Interviewer: What is the target?

Designer: A PemK/MazF family toxin from a Flavobacteriales type II toxin-antitoxin system, possibly just one domain of it.

Interviewer: And the site?

Designer: Several strands and their adjoining loops, met by a nanobody's three CDR loops and some framework. The structures and binding changes are all computed, with no measurement to confirm them.

Interviewer: The target sequence is: MAFNRGDIIEIVFELPYNESSKPHPVIIISNDDVYEQDGLYICVMITHMKSKDQYTFEITDEMLVKQGDGEFSQARCHLITNVSDEDIITNGNRNSMKLNFIERLVTHIETVALR

The starting nanobody is: QVQLVESGGGSVQAGGSLRLSCAASGQTLDIFLMGWFRQAPGKEREGVAALFPEDGDTYYADSVKGRFTVSLDNAKNTVYLQMNSLKPEDTALYYCAAVLMGFIGRGTRVEFQYWGQGTQVTVSA

Predicted starting complex, target first:
Amino acid sequence: MAFNRGDIIEIVFELPYNESSKPHPVIIISNDDVYEQDGLYICVMITHMKSKDQYTFEITDEMLVKQGDGEFSQARCHLITNVSDEDIITNGNRNSMKLNFIERLVTHIETVALR
Amino acid sequence: QVQLVESGGGSVQAGGSLRLSCAASGQTLDIFLMGWFRQAPGKEREGVAALFPEDGDTYYADSVKGRFTVSLDNAKNTVYLQMNSLKPEDTALYYCAAVLMGFIGRGTRVEFQYWGQGTQVTVSA
Repeated sequence: MAFNRGDIIEIVFELPYNESSKPHPVIIISNDDVYEQDGLYICVMITHMKSKDQYTFEITDEMLVKQGDGEFSQARCHLITNVSDEDIITNGNRNSMKLNFIERLVTHIETVALR
Repeated sequence: QVQLVESGGGSVQAGGSLRLSCAASGQTLDIFLMGWFRQAPGKEREGVAALFPEDGDTYYADSVKGRFTVSLDNAKNTVYLQMNSLKPEDTALYYCAAVLMGFIGRGTRVEFQYWGQGTQVTVSA
């Protein structure tokens, strides 16, 4: 299953506690060429966290393609990871961020973490 | 960078209780997965409990389920481990640990980045 820039997906990671695993939302910020080259997505962590700092990009329901319910509070613009198909929960429900807001998110990442 | 300092360790009789504290400085805890680990002499370090500050989810080793509770005080930037019904096999050096959420999902197993120096818990028969 292919995913696109701006898609909000859930990834699984293994905890060192009785082989427990936890789903967690991330947003894809990489383009198609990254996936075509190496089979990876570059993603930014999404949290329910309410406190704000310079790394916060607030997520509101108007930014989302599907109707949101306030589940996502912010993207953490310094918490960037790569994700392969094996890490993605196959039947997880997903949303997407509208294109103009993806561009704002990427600009914020650049501003607070990359220059 | 986050610095973690554990406290609350000590000696107690079997069946007793202790509450460990992990005070964090330098960063708010809600960008981390928080964990408690322990290591008894001559044994490998093992995970005891974990807490996700962002949504409050908790996880426990089978050996401590129902006896230990991990919790968070956001105002004090502190994670607690309430240990009840203590047994001699709970004797260990207990560590608080943290990992940034962005480091999770890099392959197979979560690896914690930041560690406290530990606090000793000794449970007498």

Numbering is sequential along each chain, and every substitution is in the nanobody. Against the starting design, are Phe52Leu and Asp57Gly together predicted to gain affinity?

Designer: No, predicted affinity falls. In CDR2, Phe52 rests against target Leu15 and Lys22, while Asp57 forms a salt bridge with that lysine. The variant has no reliable placement, perhaps because both supports for Lys22 change.

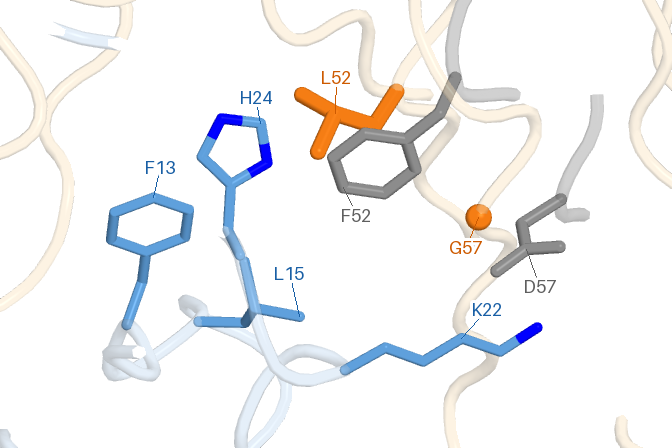
Phe52Leu and Asp57Gly near target Leu15 and Lys22, with old side chains gray, new ones orange and target residues blue. Each close-up shows one of several predicted models, with close polar atoms joined by dashes; the text goes by what most predictions agree on, which may be fewer bonds.

Interviewer: What's the likely effect of Asp30Glu with Asp57Arg?

Designer: Likely a loss in binding, with no dependable pose. CDR1's Asp30 originally touches target Met49 and hydrogen-bonds to Ser51. Arg57 would bring positive charge toward target Lys22, a plausible liability.

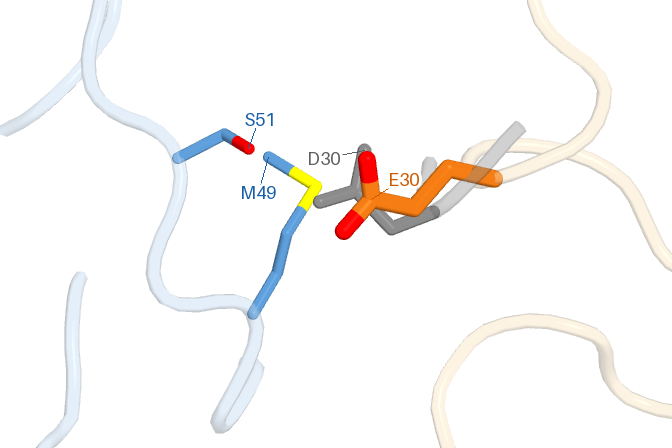
Asp30Glu beside target Met49 and Ser51.

Interviewer: Rate Gly105Thr plus Thr108Trp as positive, negative, or null for affinity.

Designer: Negative, most likely. These CDR3 positions only graze the target, Gly105 at Ile11, Phe13 and Asn82, and Thr108 at Glu14. The variant's placement is uncertain, and such faint contacts don't explain the loss.

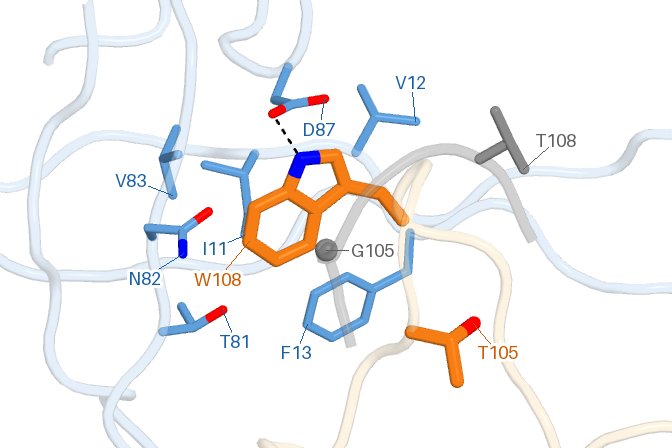
Thr108Trp and Gly105Thr near target Ile11, Phe13 and Asn82.

Interviewer: Up, down, or flat: how do Phe52Tyr, Arg106Gly, Gly107Ser and Thr108Val affect binding?

Designer: Flat, by prediction. Tyr52 trades target Leu15 for a hydrogen bond to His24, keeping Lys22. The three CDR3 positions remain marginal. Nanobody Ile104 gains target Thr81, while Tyr60 loses its backbone bond to target Asn18.

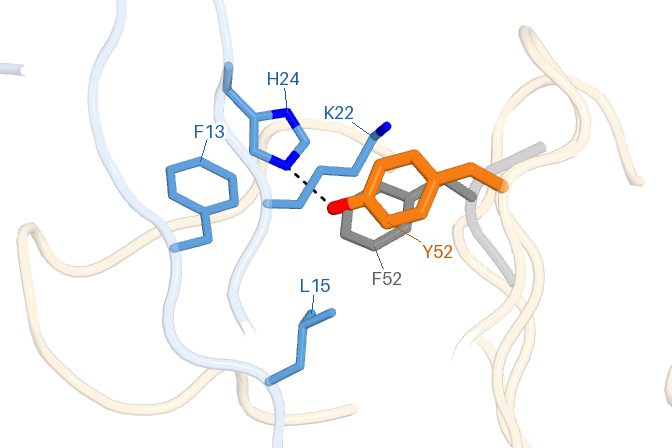
Phe52Tyr among target Leu15, Lys22 and His24.

Interviewer: Do Arg109Thr and Phe112Tyr make this a better binder?

Designer: No, it's predicted to be no different. In CDR3, Thr109 takes up contact with target Pro16, while Tyr112 gives up that proline and hydrogen-bonds to target Tyr17. It looks like an even exchange.

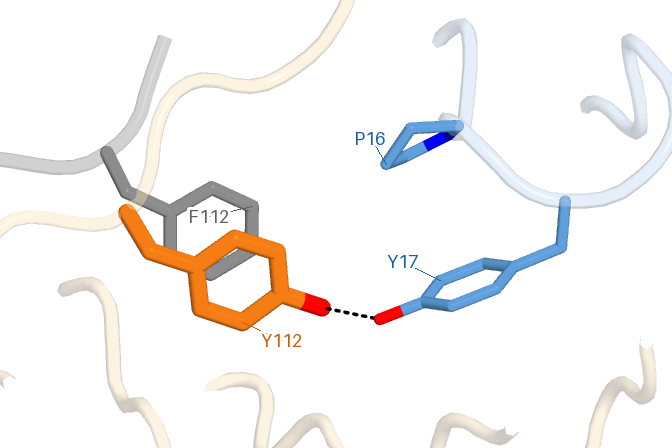
Phe112Tyr beside target Pro16 and Tyr17.

Interviewer: Asp55Ser with Tyr59Asp: good idea or bad idea for binding?

Designer: Bad idea; predicted binding drops, and no convincing pose emerges. CDR2 gives up Asp55's salt bridge to target Lys22 and the Tyr59 ring that covers Leu15, Ser20 and Lys22. Either could matter.

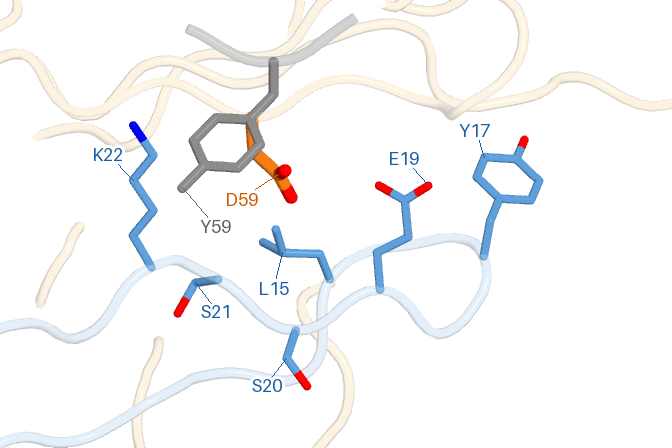
Tyr59Asp near target Leu15, Ser20 and Lys22.

Interviewer: Are Met101Phe and Arg106Asn a gain-of-affinity pair?

Designer: Yes, predicted affinity improves, making this candidate the current lead. In CDR3, Met101 only brushes the target, whereas Phe101 nestles against Phe13, His24 and Met45. Asn106 makes no lasting contact. The ring plausibly fills a largely hydrophobic patch, though neither substitution is isolated.

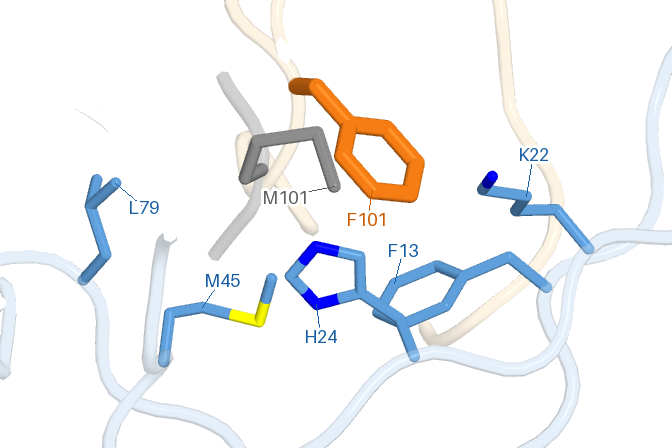
Met101Phe beside target Phe13, His24 and Met45.

Interviewer: What's the likely effect of Leu33Ala, Tyr59Phe, Phe101Leu and Ile104Tyr?

Designer: Likely no real change. Leu101 loses most of the ring's contacts, but Tyr104 spreads over target Ile11, Phe13, Met45 and Thr81, possibly compensating. Phe59 keeps target Leu15 without the hydrogen bond to Ser21's backbone. Ala33 gives up only a faint touch.

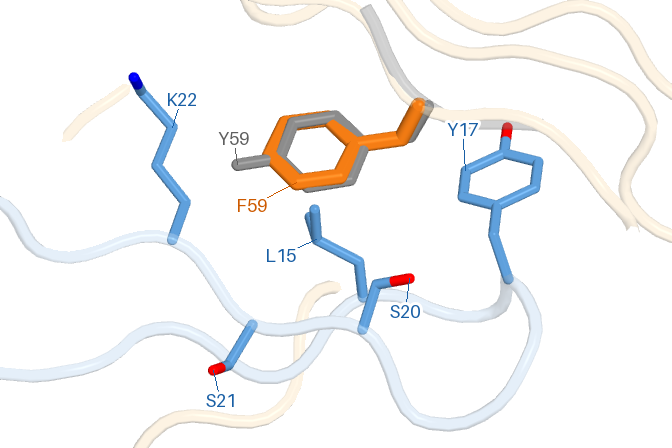
Tyr59Phe near target Leu15, Ser21 and Lys22.

Interviewer: How would you rate Ile104Gly with Thr108Ile?

Designer: Null for affinity, most likely. Gly104 abandons target Thr81. Ile108 loses a hydrogen bond to target Val12's backbone but reaches Asp87, keeping Phe13 and the backbone pairing with Glu14. Isoleucine at 104 seems dispensable here.

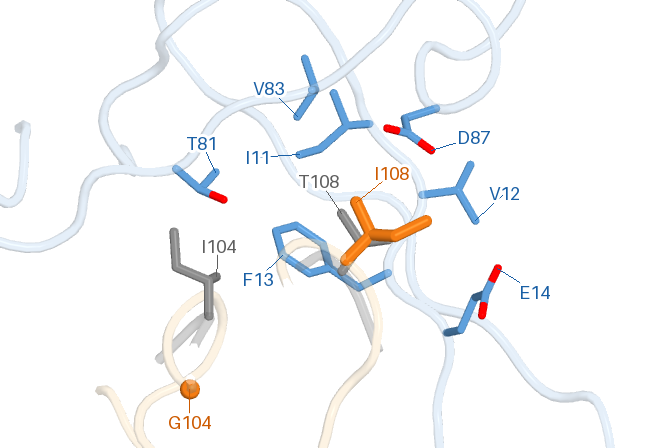
Thr108Ile and Ile104Gly near target Phe13, Glu14, Thr81 and Asp87.

Interviewer: Up, down, or flat for Glu54Pro with Val110Gly?

Designer: Sharply down in the prediction, without a trustworthy pose. CDR2's Glu54 hydrogen-bonds to target His24, Thr47 and the His48 backbone, which proline's side chain cannot do. CDR3's Val110 covers target Phe13 and Leu15 and pairs with Glu14's backbone; glycine might loosen that stretch.

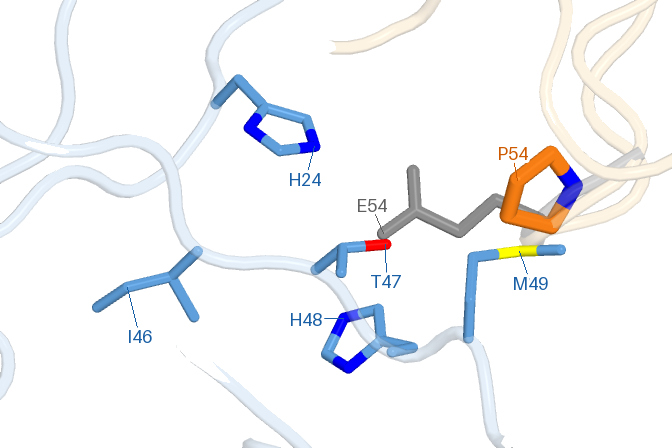
Glu54Pro laid onto the earlier design's pose, near target His24, Thr47 and His48.

Interviewer: Do Asp30Ser and Asp57Lys make a better binder?

Designer: No, a worse one is predicted, and its placement is unresolved. Serine shortens the side chain facing target Met49 and Ser51. Lys57 replaces a salt bridge to target Lys22 with probable repulsion.

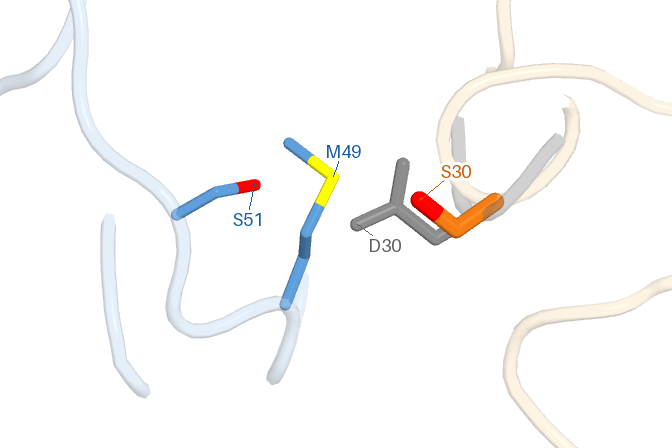
Asp30Ser beside target Met49 and Ser51.

Interviewer: Glu54Ala, Phe101Trp, Ile104Val and Phe112Val: good idea or bad?

Designer: Bad idea; predicted binding plunges and the pose is uncertain. Alanine cannot reproduce Glu54's hydrogen bonds, tryptophan may crowd target Phe13, His24 and Met45, and the valines offer less surface toward target Thr81, Pro16 and Tyr17. The blame can't be divided.

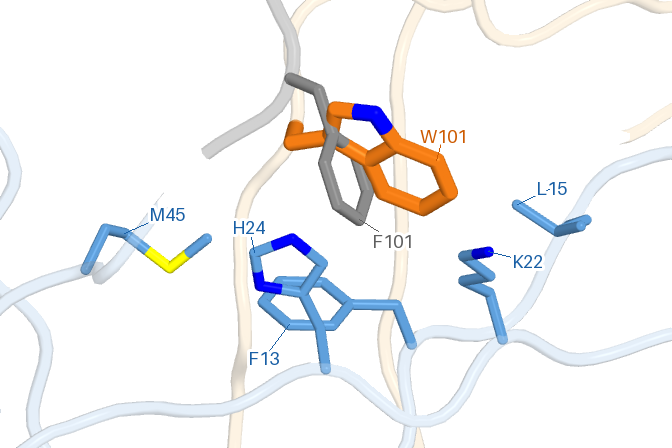
Phe101Trp laid onto the earlier design's pose, near target Phe13, His24 and Met45.

Interviewer: Do Leu29Phe, Glu54Asp, Gly105Arg and Arg109Pro gain affinity?

Designer: Yes, predicted affinity improves, and this becomes the current lead. Where CDR1's Leu29 has no regular partner, Phe29 meets target Met49, Ser51, Lys52, Asp53 and Arg76. Asp54 lets go of target His24 but holds Thr47 and hydrogen-bonds to His48. Arg105 and Pro109 remain peripheral. The pose shifts, and nanobody Asp30 swaps its bond to target Ser51 for a salt bridge with Arg76 and contacts with His78 and Leu79. Firmer CDR1 anchoring may explain the gain.

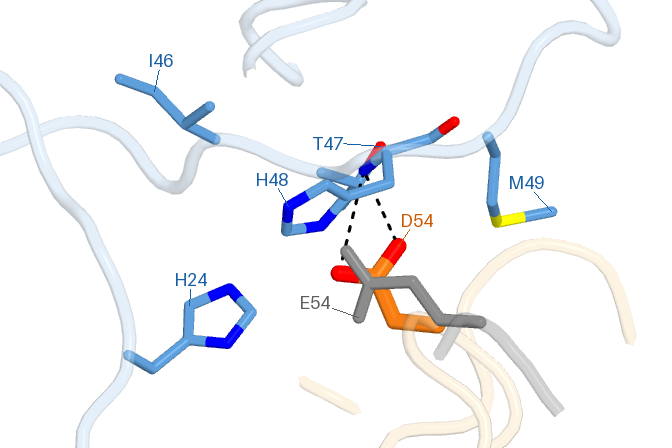
Glu54Asp near target His24, Thr47 and His48.

Interviewer: What's the likely effect of Ala50Glu with Asp55Glu?

Designer: Likely a large loss. CDR2's Ala50 lies against target Tyr17, whereas Glu50 hydrogen-bonds to Asn18 instead. Glu55 bonds to target His24 and still touches Lys22, but without the salt bridge. Keeping the charge may not suffice when the reach changes.

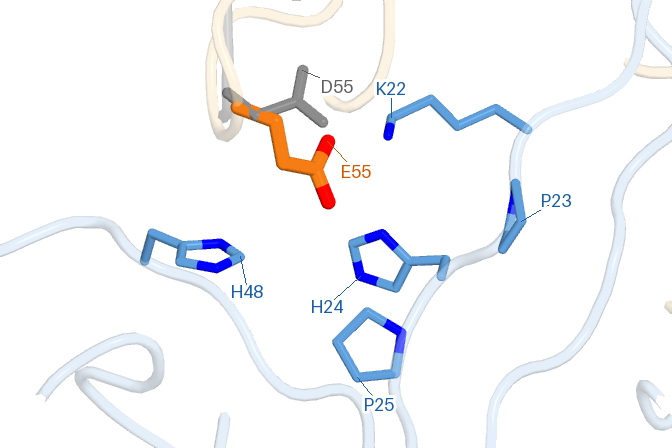
Asp55Glu beside target Lys22 and His24.

Interviewer: Positive, negative, or null for Phe32Met with Leu33Asn?

Designer: Strongly negative, most likely, with no settled pose. In CDR1, Phe32 leans on target Phe13 and Leu33 skims Tyr17. Losing the ring and adding polarity could weaken those contacts or disturb the loop.

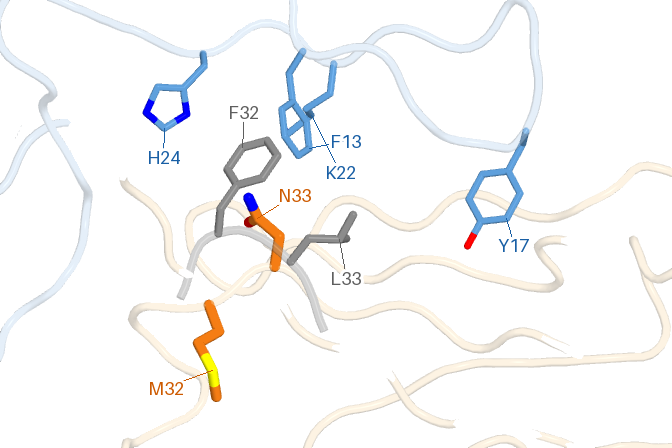
Phe32Met and Leu33Asn near target Phe13 and Tyr17.

Interviewer: Which way does binding go with Asp30Glu, Asp57Leu, Arg105Ile and Phe112Leu?

Designer: Far down, as modelled. Glu30 keeps target Arg76 and His78 but comes close to the like-charged Asp53. Leu57 touches target Lys22 but cannot form a salt bridge. Leu112 loses target Tyr17 and scarcely reaches Pro16, while Ile105 stays marginal. Poorer charge matching may contribute.

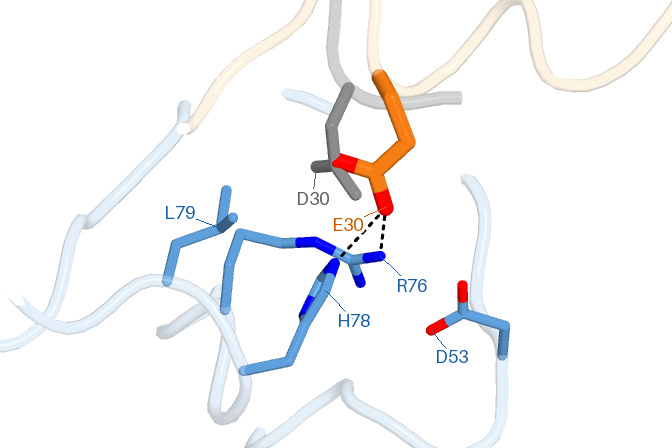
Asp30Glu among target Asp53, Arg76 and His78.

Interviewer: Do Phe29Leu, Asp30Trp, Ala50Ile and Pro109Asn make a better binder?

Designer: No, a much worse one is predicted. Leu29 forfeits the ring's contacts, and Trp30 meets target Met49, Ser51 and Arg76 without a salt bridge. Ile50 adds target Leu15 and Pro16; Asn109 changes little. The pose shifts, and the added packing apparently cannot offset the lost CDR1 interactions.

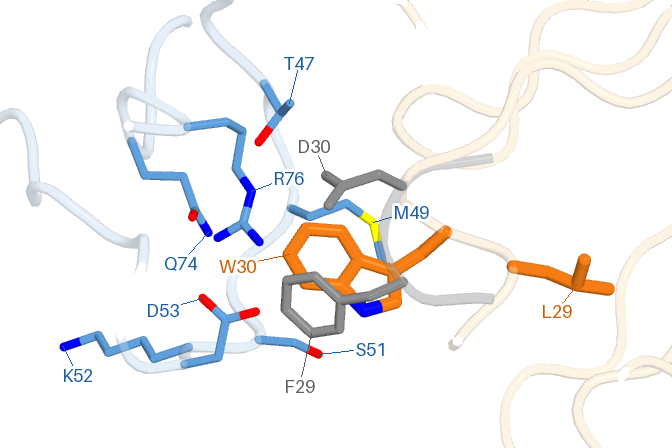
Asp30Trp and Phe29Leu near target Met49, Ser51, Asp53 and Arg76.

Interviewer: Leu100Thr with Phe112Ile: good idea or bad?

Designer: Good idea; predicted affinity rises greatly, so this is now the current lead. Position 100 has no consistent target contact before or after, and Ile112 keeps Pro16 while losing Tyr17. Elsewhere, nanobody Phe32 gains target Leu15 and Lys22, and Leu33 settles against Tyr17, though contacts with target His78 and Leu79 disappear. The loops may seat better, but the substituted residues' own contacts don't explain the gain.

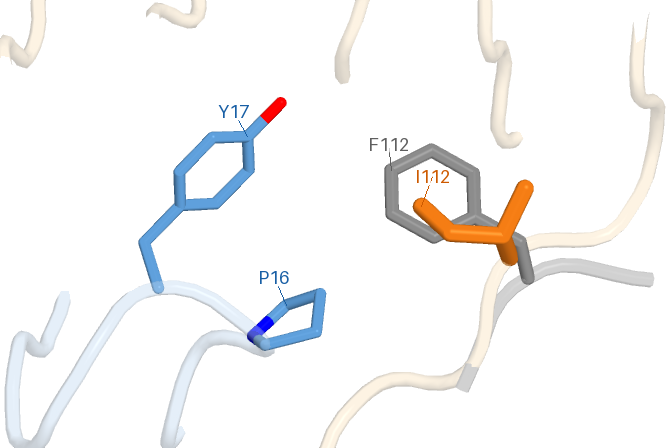
Phe112Ile beside target Pro16 and Tyr17.

Interviewer: Are Phe52Tyr and Ile104Arg a gain-of-affinity pair?

Designer: No, predicted affinity falls steeply, with no reliable placement. Phe52 contacts target Leu15 and Lys22, and Ile104 now lies against Phe13. Since an earlier candidate tolerates Tyr52, a charge beside that hydrophobic patch is suspect, though the pose has also changed since then.

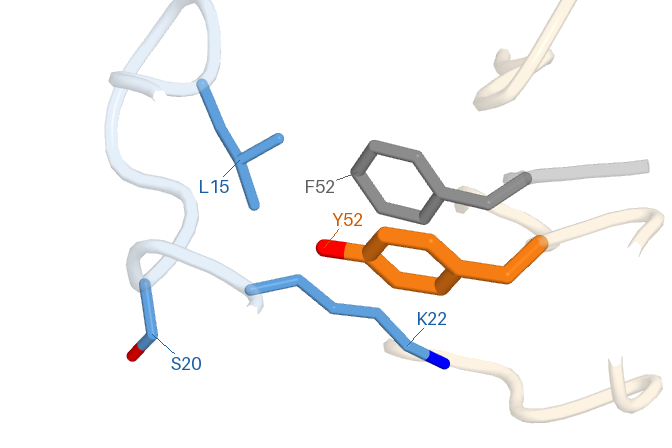
Phe52Tyr near target Leu15, Ser20 and Lys22.

Interviewer: Which design comes out best overall?

Designer: The candidate adding Leu100Thr and Phe112Ile, which also carries Met101Phe, Arg106Asn, Leu29Phe, Glu54Asp, Gly105Arg and Arg109Pro. It is predicted to bind far better than the start, with a confidently modelled interface.

Its sequence is: QVQLVESGGGSVQAGGSLRLSCAASGQTFDIFLMGWFRQAPGKEREGVAALFPDDGDTYYADSVKGRFTVSLDNAKNTVYLQMNSLKPEDTALYYCAAVTFGFIRNGTPVEIQYWGQGTQVTVSA

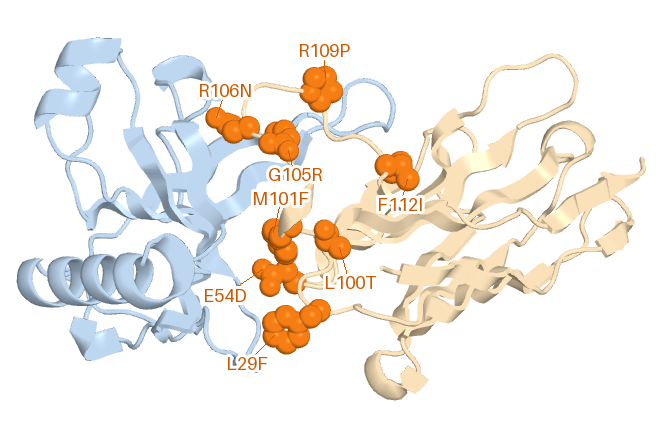
The final complex, with the target pale blue, the nanobody pale orange and side chains differing from the start as orange spheres.

Interviewer: So what does this target want from a binder?

Designer: The predictions favor short acids at nanobody positions 55 and 57 for target Lys22, and at 30 for Arg76. An acid at 54 suits the hydrogen-bonding surface around target Thr47 and His48.

They also favor aromatic rings: Phe29 by target Met49, Phe32 over Phe13 and Leu15, Phe52 by Leu15 and Lys22, Tyr59 by Tyr17, and Phe101 against His24 and Met45. Target Pro16 and Tyr17 take hydrophobic cover from nanobody Leu33, Phe37, Ala50 and Ile112. Nanobody Val110 pairs with target Glu14's backbone, and Asn106 ends up hydrogen-bonded to target Asn82 and Asp87.

They disfavor removing or lengthening the aspartates at 30, 55 and 57, placing positive charge at 57, stripping polarity from 54, and adding charge at 50 or 104. Because substitutions always come in groups, each single-position preference remains an inference.